The target is the bacterial phosphoribosylformylglycinamidine synthase subunit PurS.

Target sequence: MLKAYIDVTLKKSILDPQGTAVKEGLSKLGFEVETVRIGKHIEVTLNDMNRENAEKLIDEMCLKLLINPEIEVYSYRIEEE

Starting antibody Fv, with heavy (HC) and light (LC) chains each numbered sequentially: VH: QVQLQESGPGLVKPSETLSLTCTVSGFSVGDHFWHWVRQAPGKGLEWLGVIYPGGITNYNTPFTSRLTISVDTSKNQFSLKLSSVTAADTAVYYCARLDVKYDTHWGQGTLVTVSS VL: EIVLTQSPDFQSVTPKEKVTITCRASQSVIKNLHWYQQKPDQSPKLLIKHARFLVSGIPSRFSGSGSGTDFTLTINSLEAEDAATYYCQQDFEDPYTFGQGTKLEIK

The two are predicted to dock like this:
């Protein structure tokens, strides 16, 4: 079986209120950082197939459902399990 | 059906402000990202900027000092103002929704000529 | 900003032949690369989204490939109606940018 590990993040220009809140919390705890961005991690288990077909399928899942392409970008890796 | 239509003067004098309005039908103007793109005669497409839901704007670097994009939700319109124009600003101006998830939507384009 | 460089700038092509247009990004846009067709006095028309997905209603002779920095638009059997200017466009980050365009003409 194949497993896809997908990371979804906001585009750089999109405001991230959750990241801003985390940055403020870190500052109160004494950690000074320049930015914080919060994303999603999604894991999808697939049946056995060749890697090229798996990549096409994951791209379709992301573009149809897993991300909002207007405000988010994604990347992934696929491993055999 | 979603439609976009540009309107405004087709002739603007140098040093004055170019002002265009895009009328949106089929969508609420407050709920989407709206873009302006232009094309000088015989040249390629140039992205000018975007206005986001909530009114935040982002402009292409050469235009940051001259460009204003705004939304009027009561008229379901968004607009472009480009100050201090020169002949180099002569172009066809398109309003657009550039969300490729469904399709992109473009106005028909309006030629604005900067001339004395 | 991300610069998109197309090749060639211009190509005169015999009908029924295969045409390949390339787009190179100055940094990775992953798969946030789209292809448009524009005919004279018309608005751009989306052909291919996210590098390789054909838009509904676009003829299957059009295809796209690539990821990262190198992308290709292919027309497998050119028709007369395909004479137009083609643009790649990225929406990976602001500012959105377009390639300089590739003009196709029929011999």
């Amino acid at each position: 079986m194949l497993k896809a590990y997908i990371d979804v993040t906001l585009k750089k220009s999109i405001l991230d209120p959750q990241g801003t809140a985390v940055k403020e919390g870190l500052s109160k705890l004494g950690f000074e950082v320049e930015t914080v961005r919060i994303g999603k991690h999604i894991e999808v288990t697939l049946n056995d197939m060749n890697r090229e077909n798996a990549e096409k399928l994951i791209d379709e899942m992301c573009l149809k459902l897993l991300i909002n392409p207007e405000i988010e970008v994604y990347s992934y890796r696929i491993e055999e399990e | 059906q979603v439609q976009l239509q540009e309107s405004g003067p087709g002739l603007v004098k140098p040093s004055e402000t170019l002002s265009l309005t895009c009328t949106v039908s089929g969508f609420s103007v407050g709920d989407h990202f709206w873009h302006w793109v232009r094309q000088a005669p015989g040249k390629g497409l140039e992205w000018l900027g975007v206005i986001y839901p909530g009114g935040i704007t982002n402009y292409n670097t050469p235009f940051t000092s001259r460009l204003t994009i705004s939304v009027d939700t009561s008229k379901n319109q968004f607009s472009l103002k480009l100050s201090s124009v020169t002949a180099a600003d002569t172009a066809v101006y398109y309003c657009a929704r550039l969300d490729v998830k469904y399709d992109t939507h473009w106005g028909q384009g309006t030629l604005v000529t900067v001339s004395s | 900003e991300i610069v998109l460089t197309q090749s060639p700038d211009f190509q005169s092509v015999t009908p029924k032949e295969k045409v390949t247009i390339t787009c190179r990004a100055s940094q990775s846009v992953i798969k946030n690369l789209h292809w448009y067709q524009q005919k004279p006095d018309q608005s751009p028309k989306l052909l291919i989204k996210h590098a390789r997905f054909l838009v509904s209603g676009i003829p299957s002779r059009f295809s796209g490939s690539g990821s990262g920095t190198d992308f290709t638009l292919t027309i497998n059997s050119l028709e007369a109606e395909d004479a137009a200017t083609y643009y790649c466009q990225q929406d990976f980050e602001d500012p959105y940018t377009f390639g300089q365009g590739t003009k196709l003409e029929i011999k």

All structures and outcomes here are computed predictions, and none has been confirmed by experiment.

## Round 1: HC K101L

The starting design is the first reference. Its HC K101, in CDR-H3, rests against target P69 and is changed to leucine. Relative to the reference, K101L makes the predicted interaction much weaker. The variant cannot be placed reliably on the target, so no contacts show whether the lost charge or the new shape is responsible.

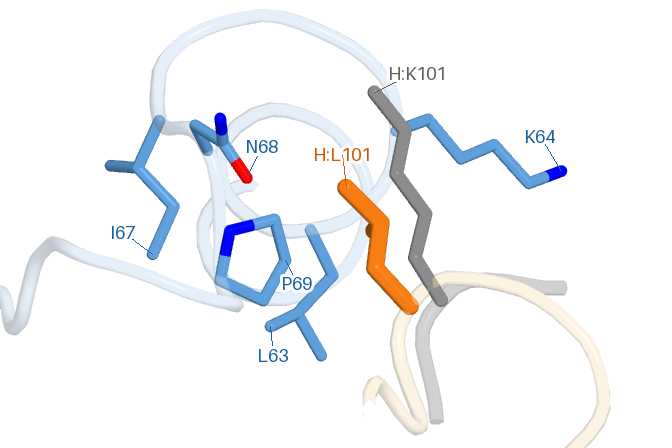
HC K101L overlaid on the reference pose, with the old side chain in gray, the new one in orange, and target L63, K64 and P69 in blue. The close-ups each come from a single predicted structure, whose polar contacts are dashed; the description keeps to bonds found in a majority of the models.

## Round 2: LC K31H

LC K31, in CDR-L1, lies against target D59 and forms a salt bridge with it. Carrying K31H, the binder is about unchanged in predicted binding, and lysine stays. Histidine only grazes target D59, Y74 and Y76. Either the salt bridge is worth little, or these light contacts make up for it.

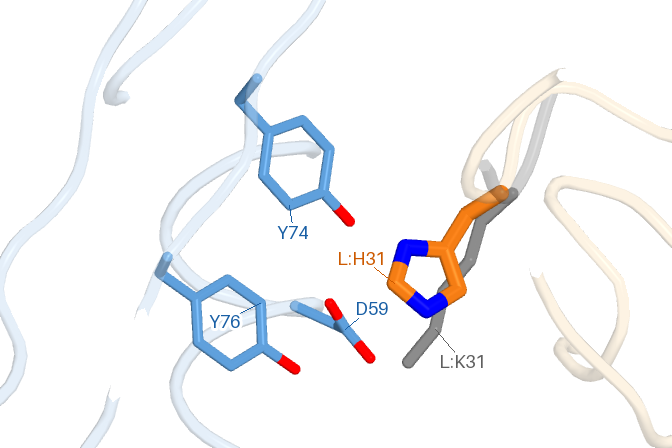
LC K31H beside target D59, Y74 and Y76.

## Round 3: LC E93M

LC E93, in CDR-L3, forms a salt bridge with target K12. The E93M variant is predicted to associate less readily than the reference, and its pose is uncertain. Methionine has a similar reach to glutamate but no charge, which points to the missing ion pair as the cost.

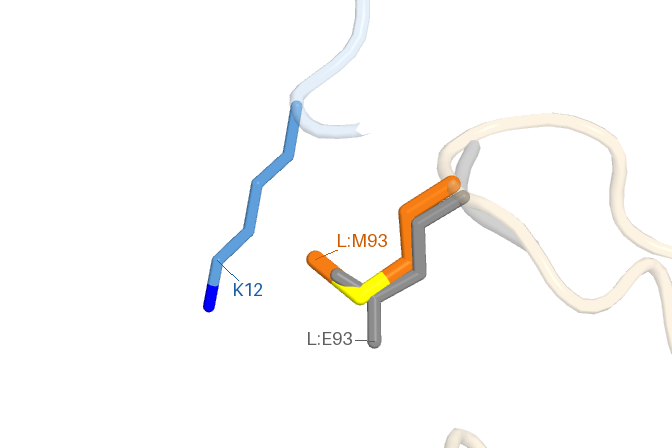
LC E93M beside target K12.

## Round 4: LC E93Y

The same glutamate, still paired with target K12 in the reference, now becomes tyrosine. E93Y makes the modelled interaction much weaker, again without a dependable pose. Both neutral replacements do poorly, suggesting that K12 needs an acidic partner. The bulky ring may account for the larger penalty, and E93 is retained.

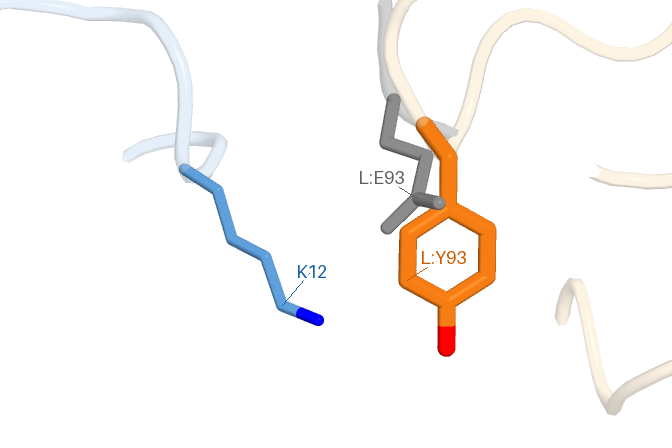
LC E93Y overlaid on the reference pose, near target K12.

## Round 5: HC Y52H

HC Y52, in CDR-H2, hydrogen-bonds to target S13 and leans on I14. With Y52H, the binder improves on the reference in predicted binding, and the change is carried forward. Histidine merely brushes S13 and I14, so the contacts do not explain the gain. A smaller ring may let the surrounding interface settle more comfortably against this target loop.

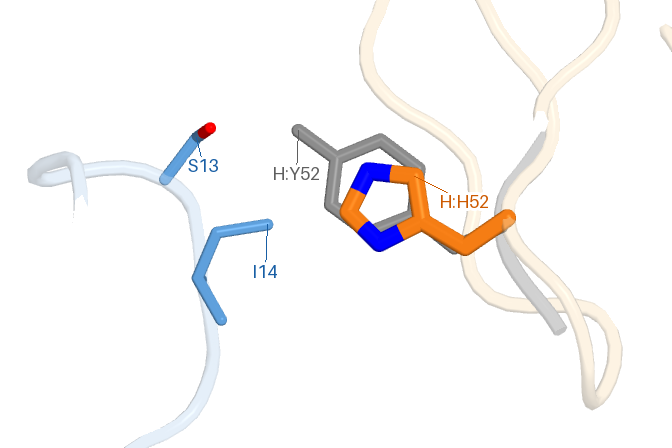
HC Y52H beside target S13 and I14.

## Round 6: HC K101L

Leucine again replaces HC K101, which still rests on target P69, this time with HC H52 present. The variant is expected to associate far less readily than the reference and is dropped. No reliable pose emerges. The penalty thus appears with either tyrosine or histidine at HC 52.

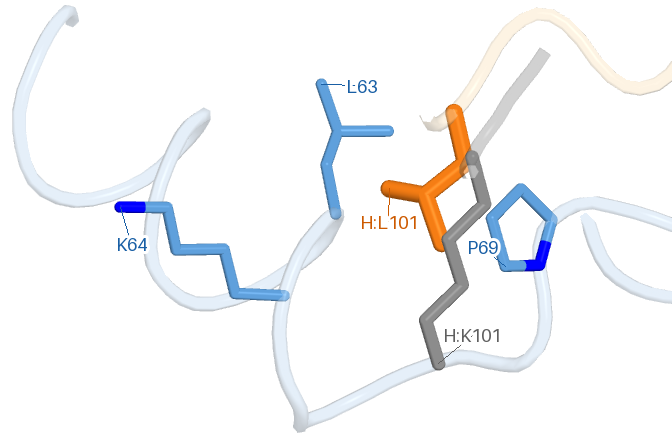
HC K101L near target L63, K64 and P69.

## Round 7: LC I30R

LC I30, in CDR-L1, makes only glancing contact with target Y74 and S75. Relative to the reference, I30R makes the predicted interaction much stronger, and this variant becomes the reference. Arginine hydrogen-bonds to the backbone of Y74 and lies against S75. Its length and polar tip probably let it engage a backbone carbonyl on this strand, which the short hydrocarbon side chain of isoleucine cannot do.

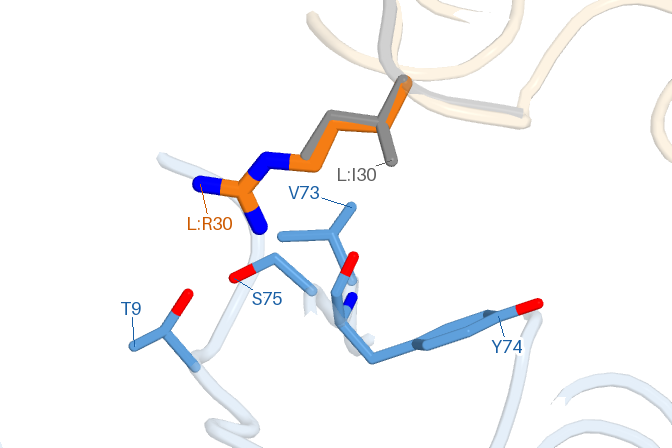
LC I30R beside target T9, V73, Y74 and S75.

## Round 8: HC K101V

HC K101, in contact with target P69, is changed to valine. Carrying K101V, the binder is essentially level with the reference in computed binding, so lysine remains. Valine keeps the contact with P69. Since it is as uncharged as leucine, the charge seems dispensable here. Leucine's longer branched shape may be what fits badly, although it was tried in different backgrounds.

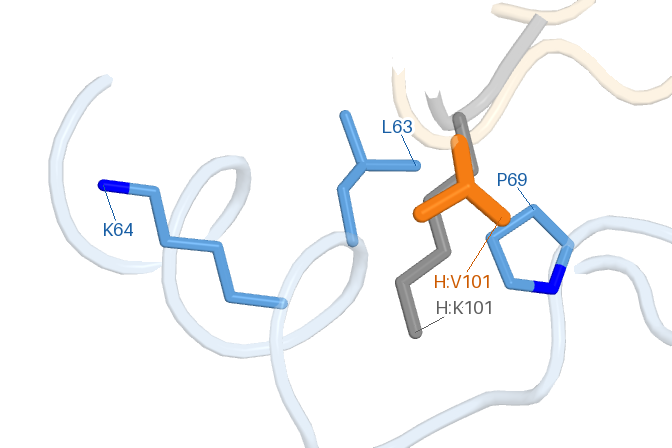
HC K101V near target L63, K64 and P69.

## Round 9: LC R52K/F92M

In the reference, LC R52 of CDR-H2's light-chain counterpart, CDR-L2, forms a salt bridge with target D59, lies along K56 and hydrogen-bonds to the backbone of E55. LC F92, in CDR-L3, sits against target V73. The R52K/F92M variant is predicted to associate less readily, and neither change is kept.

Lysine preserves the bridge to D59 but loses the E55 and K56 contacts, while methionine still meets V73. Arginine's broad guanidinium group may serve several partners better than a single amine can, or V73 may prefer a rigid ring. The two effects cannot be separated.

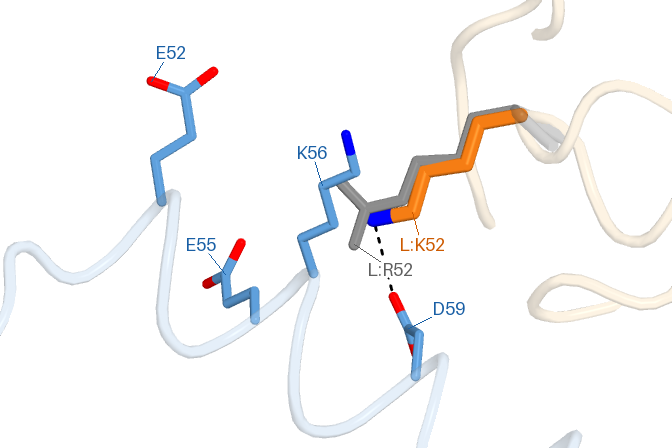
LC R52K beside target E52, E55, K56 and D59.

## Round 10: HC H32K/Y102D

Neither HC H32, in CDR-H1, nor HC Y102, in CDR-H3, has a persistent contact with the target. Together, H32K/Y102D makes the predicted interaction stronger than that of the reference, and both changes are carried forward.

The new residues have no lasting target contact either, but a salt bridge appears between HC R97 and target E70. The effect is probably indirect, through a shift in loop shape or local charge that brings R97 into play. Neither change can be credited alone.

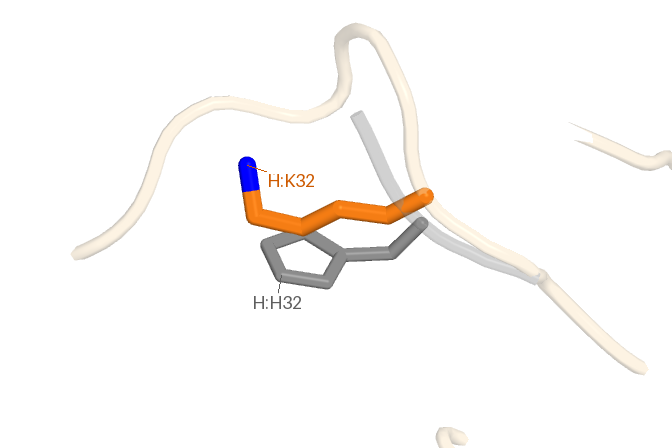
HC H32K, with no target residue near enough to be shown.

## Round 11: LC D91S/Y96L

Both of these CDR-L3 positions face target K11. In the reference, LC D91 holds it by a backbone hydrogen bond and a salt bridge, while LC Y96 touches it lightly. Carrying D91S/Y96L, the binder is impaired in predicted binding, and the reference stands. Serine keeps the backbone bond but cannot form the ion pair, and leucine makes no consistent contact. A looser hold on K11 is the likely cause, with each change's share unknown.

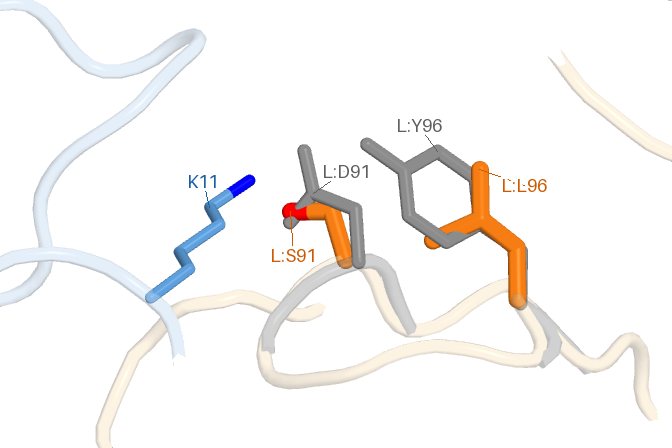
LC D91S/Y96L around target K11.

## Round 12: LC F53K

LC F53, in CDR-L2, lies across D59, E60 and L63 of the target helix. The F53K variant is predicted to associate far less readily than the reference and is set aside. Lysine gains a salt bridge with E60, but the ring's packing disappears, as does a hydrogen bond from LC K31 to target Y76. Even on an acidic stretch of helix, one ion pair seems a poor substitute for a broad face that covers several residues.

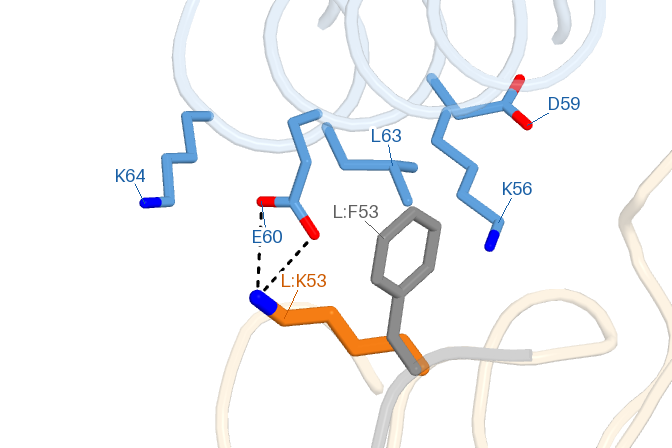
LC F53K beside target K56, D59, E60, L63 and K64.

## Round 13: LC R30Y

LC R30 bonds to the backbone of target Y74 and rests against S75. Relative to the reference, R30Y weakens the modelled interaction, so arginine stays. Tyrosine maintains the S75 contact without the hydrogen bond. Isoleucine lacks that bond too, which supports it as the source of arginine's advantage.

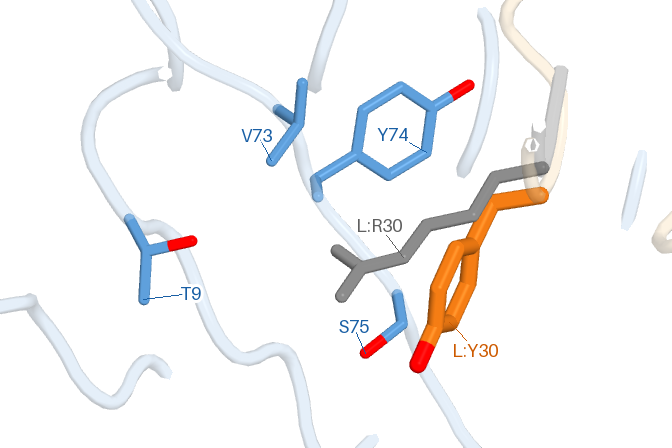
LC R30Y beside target T9, V73, Y74 and S75.

## Round 14: HC H52Y/K101P

In the present reference, HC H52 sits against target S13, and HC K101 no longer has a stable target contact. With H52Y/K101P, the binder is poorer in predicted binding, and the pair is not adopted.

Tyrosine regains its hydrogen bond to S13 and its contact with I14, proline skims target P69, and HC D99 loses its close like-charge approach to target E70. These apparently helpful shifts do not explain the decline. The result agrees with the earlier preference for histidine, but proline may also constrain CDR-H3 unfavorably.

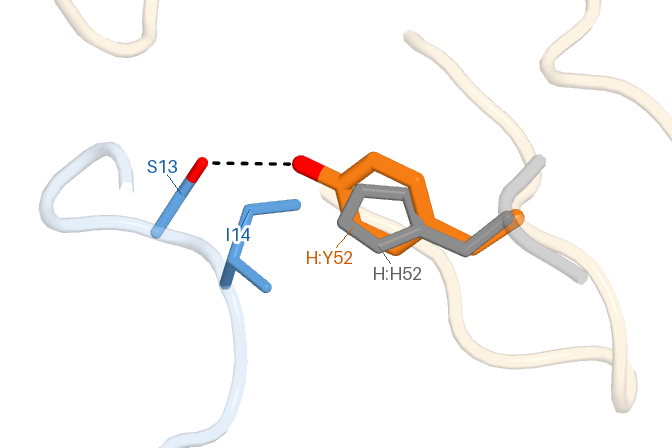
HC H52Y beside target S13 and I14.

## Round 15: HC F33N

HC F33, in CDR-H1, nestles against target I14, E70 and I71. The F33N variant is expected to associate less readily than the reference, and phenylalanine is kept. Asparagine scarcely reaches E70 and I71 and loses I14, although LC Y96 gains a hydrogen bond to target K11. A small polar amide probably cannot cover the two isoleucines as the ring does.

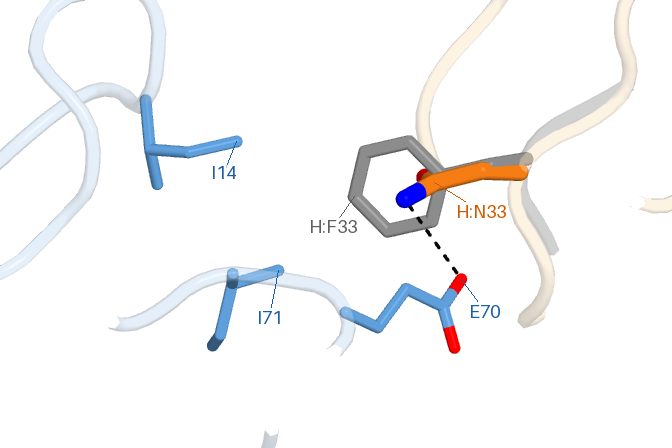
HC F33N beside target I14, E70 and I71.

## Round 16: HC D99N

HC D99, in CDR-H3, touches target E70, placing two negative charges close together. D99N makes the predicted interaction neither clearly stronger nor weaker, and the reference is unchanged. Asparagine keeps the contact and removes the like-charge pairing. That repulsion may cost little, perhaps because HC R97 also pairs with E70.

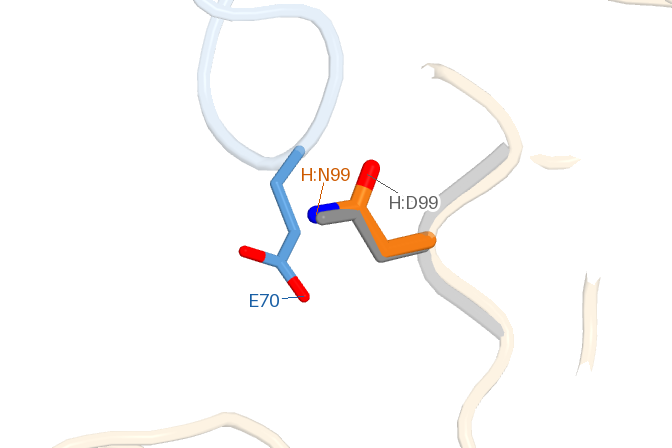
HC D99N beside target E70.

## The resulting design

The best design of the series is the round 10 variant, which carries HC H32K/Y52H/Y102D and LC I30R. Its predicted binding is far better than that of the start, and its interface is modelled with confidence.

Final sequence: VH: QVQLQESGPGLVKPSETLSLTCTVSGFSVGDKFWHWVRQAPGKGLEWLGVIHPGGITNYNTPFTSRLTISVDTSKNQFSLKLSSVTAADTAVYYCARLDVKDDTHWGQGTLVTVSS VL: EIVLTQSPDFQSVTPKEKVTITCRASQSVRKNLHWYQQKPDQSPKLLIKHARFLVSGIPSRFSGSGSGTDFTLTINSLEAEDAATYYCQQDFEDPYTFGQGTKLEIK

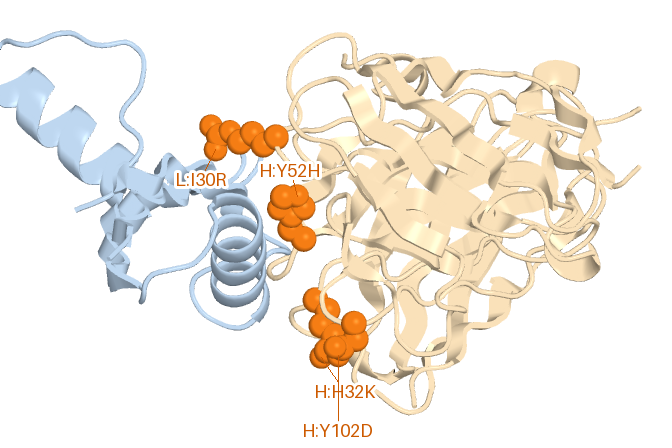
The whole final complex, with the target in pale blue, the binder in pale orange and the side chains that differ from the start as orange spheres.

## What the predictions favor

On the target strand at Y74 and S75, the predictions favor a long hydrogen-bond donor that reaches the backbone. Arginine at LC 30 does this and outranks both isoleucine and tyrosine.

Two patches appear to call for aromatic cover: the target helix at D59, E60 and L63, met by LC F53, and the loop residues I14 and I71, met by HC F33. The target's K11 and K12 favor acidic partners, LC D91 and E93 respectively, and D59 is well served by LC R52. The evidence for D91 and R52 comes only from paired changes, so LC Y96 and F92 are best kept with them. Beside target S13, histidine is preferred to tyrosine at HC 52, and HC K32 and D102 help as a pair, possibly by letting HC R97 reach target E70.

The predictions tolerate LC K31H, HC D99N and HC K101V. They disfavor leucine at HC 101, the uncharged replacements tried at LC 93, and the exchange of the ring at LC 53 or HC 33 for a polar side chain, even when a new salt bridge or hydrogen bond comes with it.